# Nanobody variants against a Hydrotalea DUF2452 domain-containing protein

Target, the DUF2452 domain-containing protein from Hydrotalea: MSVLPYASSVGSVVIQPTKQGMIKHKALTAMEEQTNMQLEQIKQQIELLARQAQEIRKRRELSLMIYDAQINFKPQIGQVYYLYEKKDGNYLLSLVAPKEWAGSGPFKQFLASVQLLTDHTWVEVA

Starting nanobody (both chains numbered sequentially): EVQLVESGGGVVQPGGSLRLSCAASGFTLVDLVMYWYRQAAGIERELIASISIYGRTKYVDSVKGRFTISRDNSENTMYLQMNSLRAEDTGLYYCASDRGLSPDPSADSMDYWGQGTLVTVSS

Predicted structure:
Amino acid sequence: MSVLPYASSVGSVVIQPTKQGMIKHKALTAMEEQTNMQLEQIKQQIELLARQAQEIRKRRELSLMIYDAQINFKPQIGQVYYLYEKKDGNYLLSLVAPKEWAGSGPFKQFLASVQLLTDHTWVEVA
Amino acid sequence: EVQLVESGGGVVQPGGSLRLSCAASGFTLVDLVMYWYRQAAGIERELIASISIYGRTKYVDSVKGRFTISRDNSENTMYLQMNSLRAEDTGLYYCASDRGLSPDPSADSMDYWGQGTLVTVSS
């Protein structure tokens, strides 16, 4: 009941592959190439989704930092602000860009340029 | 291929200092939260420090004030500065990262681990 249409060798006899066995081998190789291409495409989609997940995590962290930040003004939609870590470890949202401070200013480091959008979420801008 | 490689471990006397490095290849650290874990003999790995995308740091109480996590995105490397080392800091130190797919990351959700670097604090 076995259907194995390929050449076999037993003892001292050398048997060449049949034409049917060679056709089967070429079809298998083509199938492997096609499935490898499909898997590579899926891998690339997974990497894209992972980058999107990283962006969501980044936006969440930014929103939490701004929620906890010292804000001495009412933020306006569309306006760019600058997020700093103060030397005491607390956050400050400021209208003053890093280049506009004399020296290092009152902060430990600049964290991000941020913009308030019409849906009241914050995004990092260049 | 994504790879994390730790270095800087060694033998140090109590009260001494070591600086561990975690170099990343095959990806950039810029948009990732990075973690340090340690494992003492016979116990589970424990999270000891993390640094977020925007540089927020967290530490377990046992290392707070003695250890400092930092990152250098231009060198694609994270660091752990360990000061005032104690015998109980002895263990294998791992860096780790995840791809951001877990909303509450833990050791079980890390996608990448280094091989670890051994720190021994003994007189």

The structures and binding effects described here, however plausible, are computed predictions rather than measurements.

## p.Pro105Ile

Problem: What happens when the binder's CDR3 trades rigid Pro105 for isoleucine?

Solution: By the model, the variant is about as likely to bind as the starting design, which remains the reference. Pro105 only grazes target Arg57, and isoleucine finds no lasting partner, so there seems little to gain or lose.

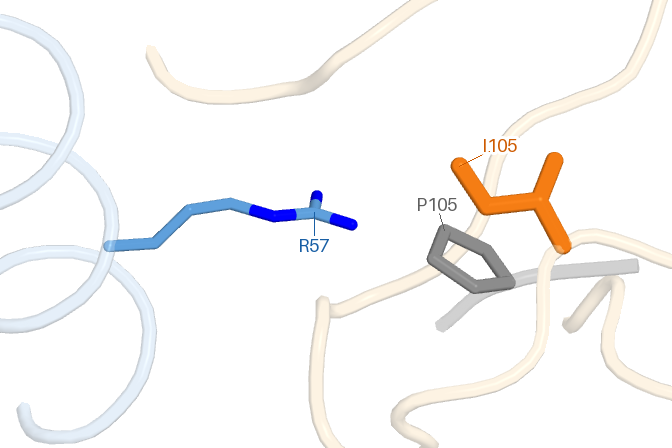
The p.Pro105Ile change near target Arg57, with the old side chain gray, the new one orange and target residues blue. Dashes in these pictures mark polar contacts in a single prediction; the text goes by what most predictions agree on, which may be fewer bonds.

## p.Asp31Tyr

Problem: How does an aromatic ring compare with an acid at binder position 31, in CDR1?

Solution: The predicted likelihood of binding hardly moves, and the reference keeps Asp31. Aspartate forms a salt bridge with target Lys58, whereas tyrosine rests against target Glu55 and Lys58. Elsewhere, binder Phe27 and Arg99 gain packing with target Arg51 and Ile46, respectively, and binder Asp98 adds a backbone hydrogen bond to target Gln54. These gains may offset the lost charge pair.

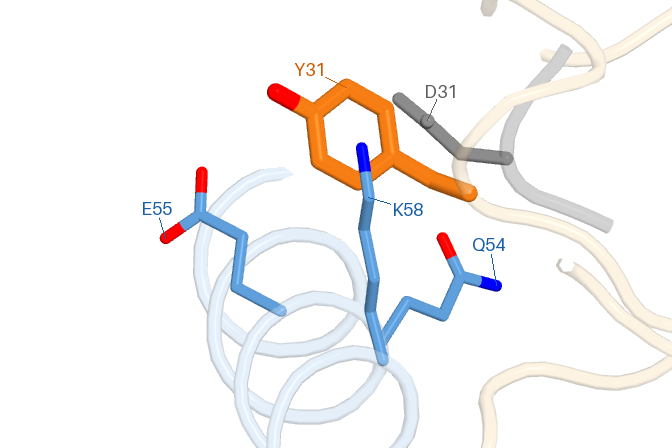
The p.Asp31Tyr change beside target Gln54, Glu55 and Lys58.

## p.Arg56Gln + p.Gly100Ser + p.Ser102Glu

Problem: Suppose the binder takes glutamine at 56 in CDR2, with serine at 100 and glutamate at 102 in CDR3. What follows?

Solution: This variant is far less likely to bind, by the model, and is set aside. In the reference, Arg56 lies against target Met65 and Tyr91 and hydrogen-bonds to the latter. Binder Gly100 skims target Ala53 and Arg57, while Ser102 makes a backbone hydrogen bond to that arginine. The variant cannot be placed reliably on the target, and no single change can be blamed.

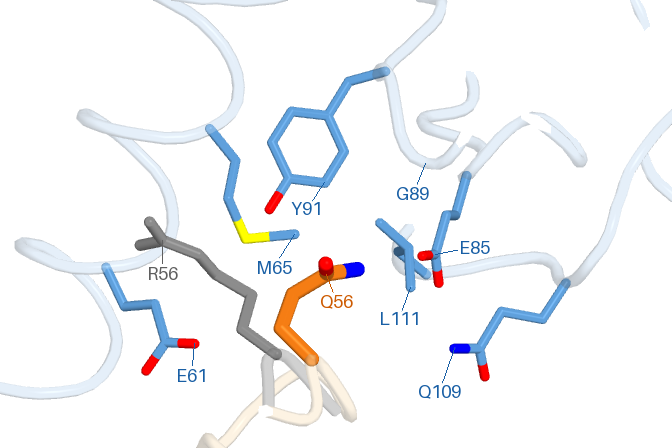
The p.Arg56Gln change among target residues including Met65, Glu85, Tyr91 and Leu111.

## p.Asp98Trp

Problem: What does tryptophan do in place of the binder's Asp98, in CDR3?

Solution: The model rates binding less likely, so Asp98 stays. Its carboxylate pairs with target Arg57, a salt bridge that a bulky, neutral ring cannot make. That loss is a plausible cause, though the variant's position is too uncertain to show what tryptophan touches.

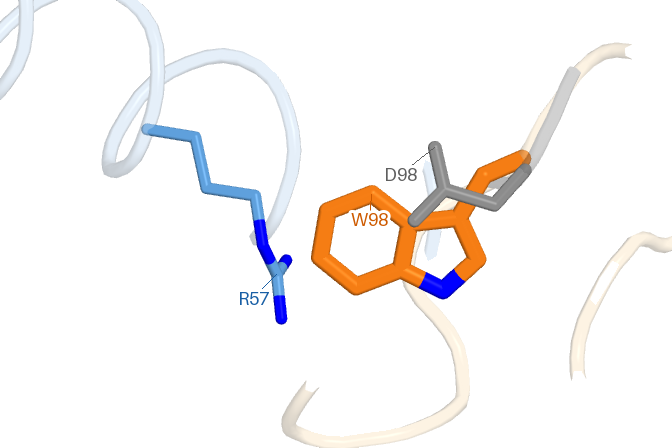
The p.Asp98Trp change with target Arg57.

## p.Arg56Ile

Problem: Back in CDR2, how does the binder fare with isoleucine replacing Arg56?

Solution: It is more likely to bind, by the model, and becomes the reference. Isoleucine gives up arginine's hydrogen bond to target Tyr91 but still packs against that residue and Met65, and now meets target Glu85 and Leu111 too. Neighbouring binder Gly55 gains a backbone hydrogen bond to target Gln109. This largely nonpolar patch probably suits a compact hydrocarbon better than a long, charged side chain.

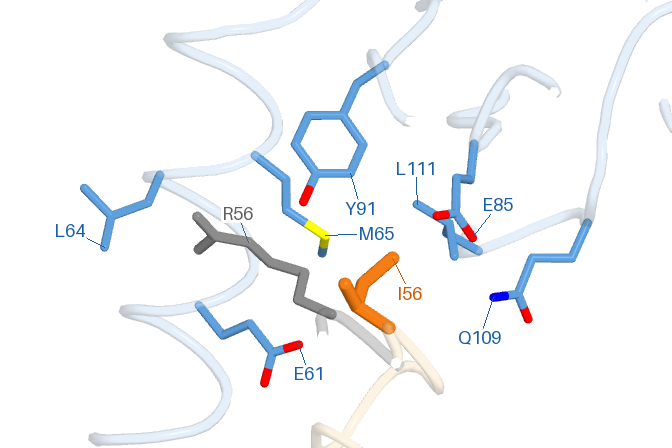
The p.Arg56Ile change among target residues including Met65, Glu85, Tyr91, Gln109 and Leu111.

## p.Leu32Tyr

Problem: The binder's Leu32, in CDR1, becomes tyrosine. Which way does the prediction go?

Solution: Binding becomes far less likely in the model, and leucine is retained. Leu32 sits against target Gln54, while the tyrosine variant yields no dependable arrangement of the complex. A longer, rigid ring may not fit the space that leucine fills.

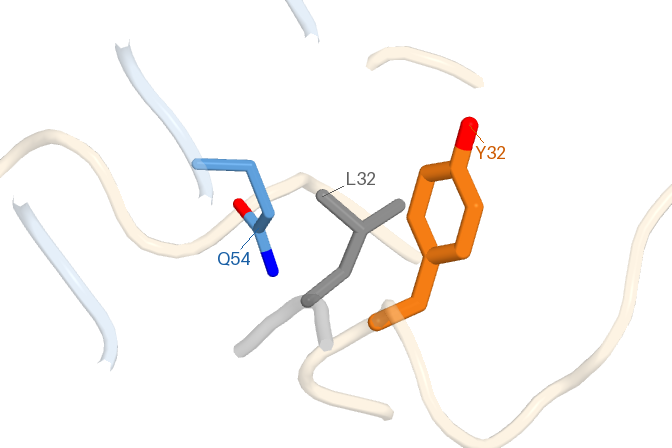
The p.Leu32Tyr change next to target Gln54.

## p.Ser52His + p.Asp98Glu + p.Gly100Gln

Problem: What comes of giving the binder histidine at 52 in CDR2, plus glutamate at 98 and glutamine at 100 in CDR3?

Solution: The model finds this variant much less likely to bind, and the reference stands. Binder Ser52 ordinarily hydrogen-bonds to target Glu61, Asp98 pairs with target Arg57, and Gly100 lightly touches target Ala53 and Arg57. Every replacement is larger, so crowding is possible even though position 98 keeps its charge. With no trustworthy structure and all the changes made together, the cause remains open.

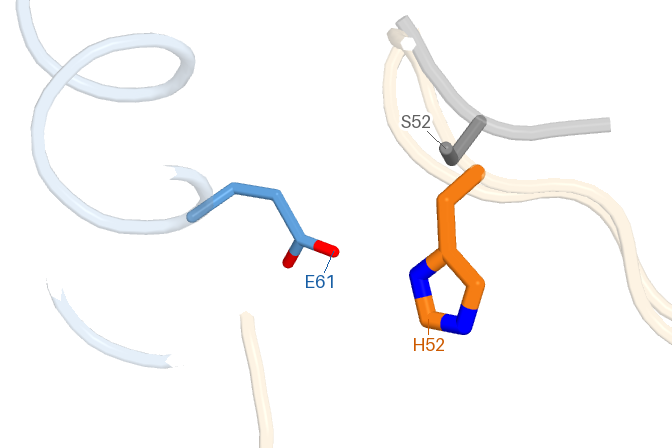
The p.Ser52His change with target Glu61.

## p.Arg99Thr

Problem: What is the effect of threonine at the binder's CDR3 position 99, in place of arginine?

Solution: By the model, the variant is less likely to bind, so Arg99 is kept. Arginine lies against target Ala50, whereas threonine merely brushes target Arg57. Binder Asp31 also loses its packing with target Lys58. Arginine offers a long hydrocarbon stem as well as a charge, and threonine probably lacks the reach.

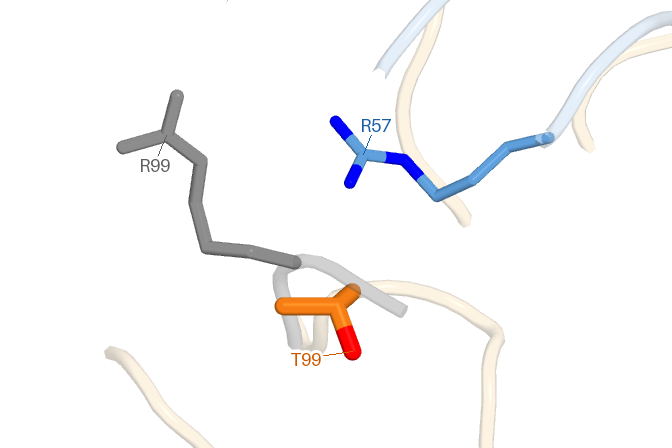
The p.Arg99Thr change near target Arg57, with the old binder overlaid on the new pose.

## p.Ile53Phe

Problem: Isoleucine and phenylalanine are both hydrophobic. Does it matter which occupies binder position 53, in CDR2?

Solution: Phenylalanine makes binding more likely, by the model, and this variant becomes the reference. Like isoleucine, it packs against target Arg57 and Lys58 and makes a backbone hydrogen bond to target Glu61, but it also packs against Glu61. The broad ring may cover the stems of these charged residues more fully.

Nearby, binder Tyr54 gains contact with target Leu111 while losing its backbone hydrogen bond to Glu61. Binder Asp98 and Arg99 gain backbone hydrogen bonds to target Gln54, and binder Asp31 loses packing with target Lys58 but keeps the salt bridge.

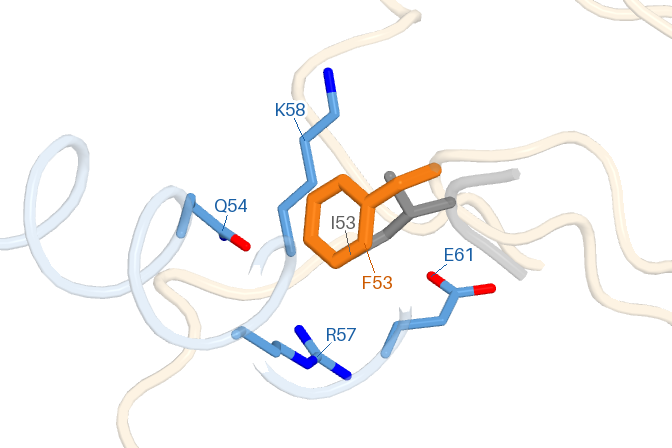
The p.Ile53Phe change alongside target Gln54, Arg57, Lys58 and Glu61.

## p.Val30Gly + p.Pro103Glu + p.Pro105Leu

Problem: The binder's Val30 in CDR1 becomes glycine, while CDR3 prolines 103 and 105 become glutamate and leucine. What is the net effect?

Solution: The combination is more likely to bind, according to the model, and is carried forward as the reference. Val30 has only glancing contact with target Lys58, whereas Gly30 makes a backbone hydrogen bond to it. Glu103 forms a salt bridge with target Arg60, where proline has no stable partner. Leu105 loses proline's faint contact with target Arg57, and binder Tyr112 gains packing against target Glu47. The new polar links could explain the gain, but neither is tested alone.

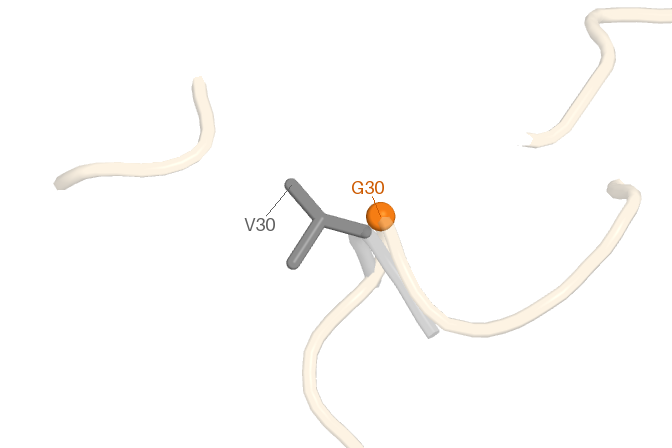
The p.Val30Gly change, with no target residue near enough to be drawn.

## p.Ser52Leu + p.Tyr54Gln + p.Glu103Asp

Problem: How does the binder respond to leucine at 52 and glutamine at 54 in CDR2, together with aspartate at 103 in CDR3?

Solution: Predicted binding is far less likely, and none of these changes is kept. Leucine cannot reproduce serine's hydrogen bond and scarcely meets target Glu61. Binder Tyr54 spreads across target Lys58, Glu61, Leu62, Met65, Ala112 and Glu124, hydrogen-bonding to the last, while its replacement packs only against target Leu111. Asp103 preserves the salt bridge to target Arg60.

Binder Gly30 and Asp31 also lose their bonds to target Lys58, with Asp31 now near the like charge of target Glu55, and binder Phe53 loses its backbone hydrogen bond to target Glu61. The pattern suggests that the CDR2 changes are costly, without isolating either.

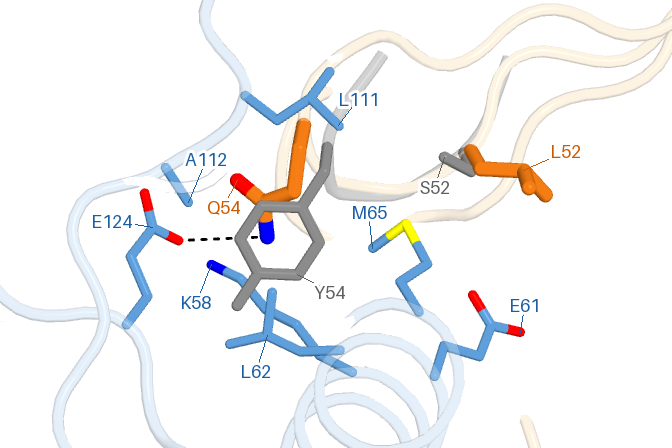
The p.Ser52Leu + p.Tyr54Gln changes amid target Lys58, Glu61, Leu62, Met65, Leu111, Ala112 and Glu124.

## p.Leu101Ile

Problem: What if the binder's Leu101, in CDR3, is exchanged for its isomer isoleucine?

Solution: The model sees binding as about equally likely, leaving the reference unchanged. Leucine just reaches target Ala53 and isoleucine holds no persistent contact, suggesting that neither contributes much directly.

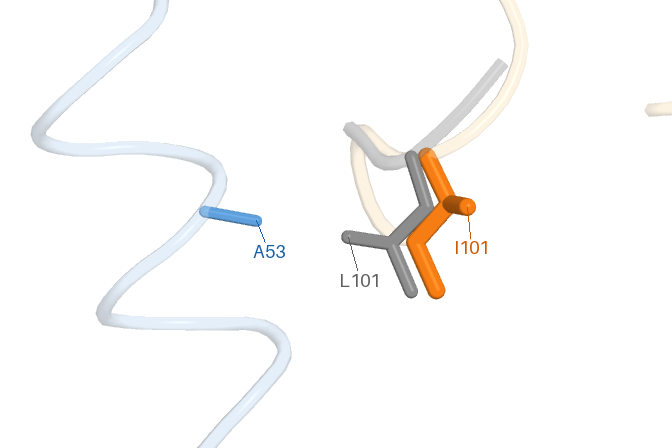
The p.Leu101Ile change near target Ala53.

## p.Phe27Tyr

Problem: Tyrosine adds a hydroxyl to the ring of the binder's Phe27, in CDR1. What difference does that make?

Solution: The variant is about as likely to bind as the reference, by the model, and Phe27 stays. Phenylalanine leans on target Arg51 and Gln54, tyrosine on Arg51 alone. Keeping a ring against that arginine may be sufficient.

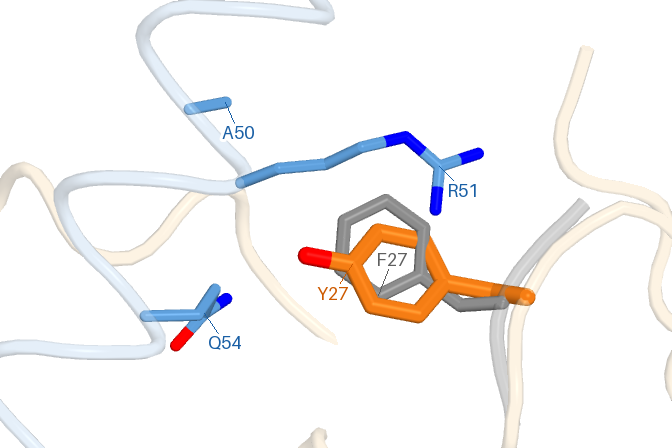
The p.Phe27Tyr change beside target Ala50, Arg51 and Gln54.

## p.Phe27Glu + p.Phe53Gln + p.Asp98Trp

Problem: Each binder loop takes a change, with glutamate at 27 in CDR1, glutamine at 53 in CDR2 and tryptophan at 98 in CDR3. How does this variant compare?

Solution: It is far less likely to bind in the model, so the reference holds. Glu27 loses the ring's contacts with target Arg51 and Gln54, and Gln53 retains only target Lys58. Trp98 keeps the backbone hydrogen bond to target Gln54 but replaces the salt bridge to target Arg57 with packing. Binder Gly30 loses its bond to target Lys58, and binder Tyr112 its hydrogen bond and packing with target Glu47. Since p.Asp98Trp alone is unfavorable in the starting design, it probably contributes, though its share is unknown.

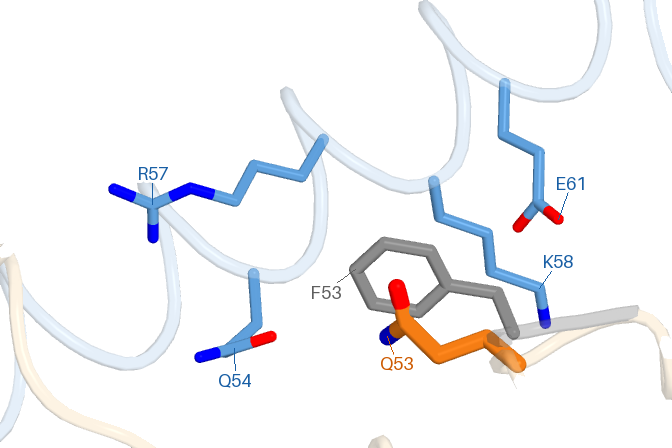
The p.Phe53Gln change with target Gln54, Arg57, Lys58 and Glu61.

## p.Val33Asp

Problem: What does a negative charge do at binder position 33, in CDR1, where aspartate replaces valine?

Solution: The model judges the variant less likely to bind, and Val33 remains. Valine only grazes target Arg57. Aspartate forms a salt bridge with it, but also sits near negatively charged target Glu61. Binder Gly30 and Asp31 lose their bonds to target Lys58, and binder Phe53 no longer packs against Arg57. Repulsion and these losses apparently outweigh the new pair.

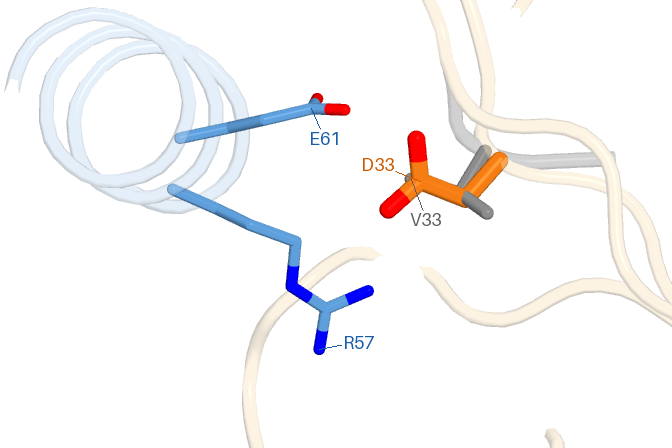
The p.Val33Asp change near target Arg57 and Glu61.

## What this target wants from a binder

The best design overall carries p.Val30Gly + p.Ile53Phe + p.Arg56Ile + p.Pro103Glu + p.Pro105Leu. By the model, it is far more likely to bind than the starting design, and its interface is predicted with moderate confidence.

Its sequence is: EVQLVESGGGVVQPGGSLRLSCAASGFTLGDLVMYWYRQAAGIERELIASISFYGITKYVDSVKGRFTISRDNSENTMYLQMNSLRAEDTGLYYCASDRGLSEDLSADSMDYWGQGTLVTVSS

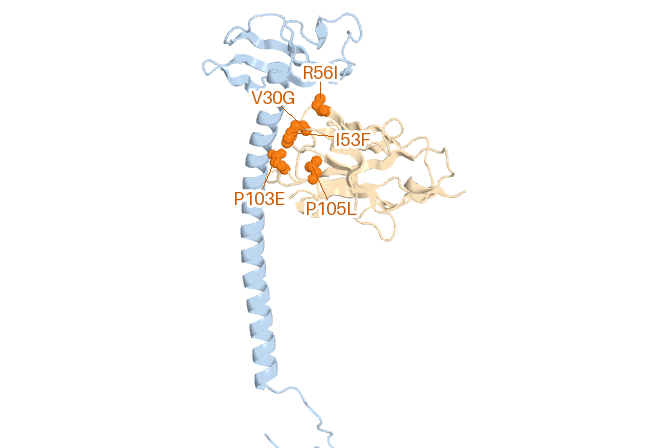
The whole complex, with the target pale blue, the binder pale orange and side chains that differ from the start as orange spheres.

The predictions favor a CDR2 that covers the target's helical face and adjoining strands. That means aromatic Phe53 against target Arg57, Lys58 and Glu61, Tyr54 across target Leu62, Met65 and Glu124, and nonpolar Ile56 against target Met65, Tyr91 and Leu111. Small, polar Ser52 supplies a hydrogen bond to target Glu61.

Around this core, the favored design pairs binder Asp98 with target Arg57, Glu103 with target Arg60, and Asp31 with target Lys58, though tyrosine at 31 does about as well in the starting design. It keeps leucine at 32 against target Gln54, a ring at 27 against target Arg51, and long Arg99 reaching target Ile46, Glu47 and Ala50. Binder Gly30 and Glu103 are supported only as part of a combination, while positions 101 and 105 tolerate the hydrophobic changes tried.

The predictions argue against tyrosine at binder position 32, tryptophan at 98 and threonine at 99. They also disfavor the combinations that enlarge Ser52 or Gly100 or remove the CDR2 rings. An added acid needs suitable neighbours as well as a partner: at binder position 33, it reaches target Arg57 but also lies close to target Glu61.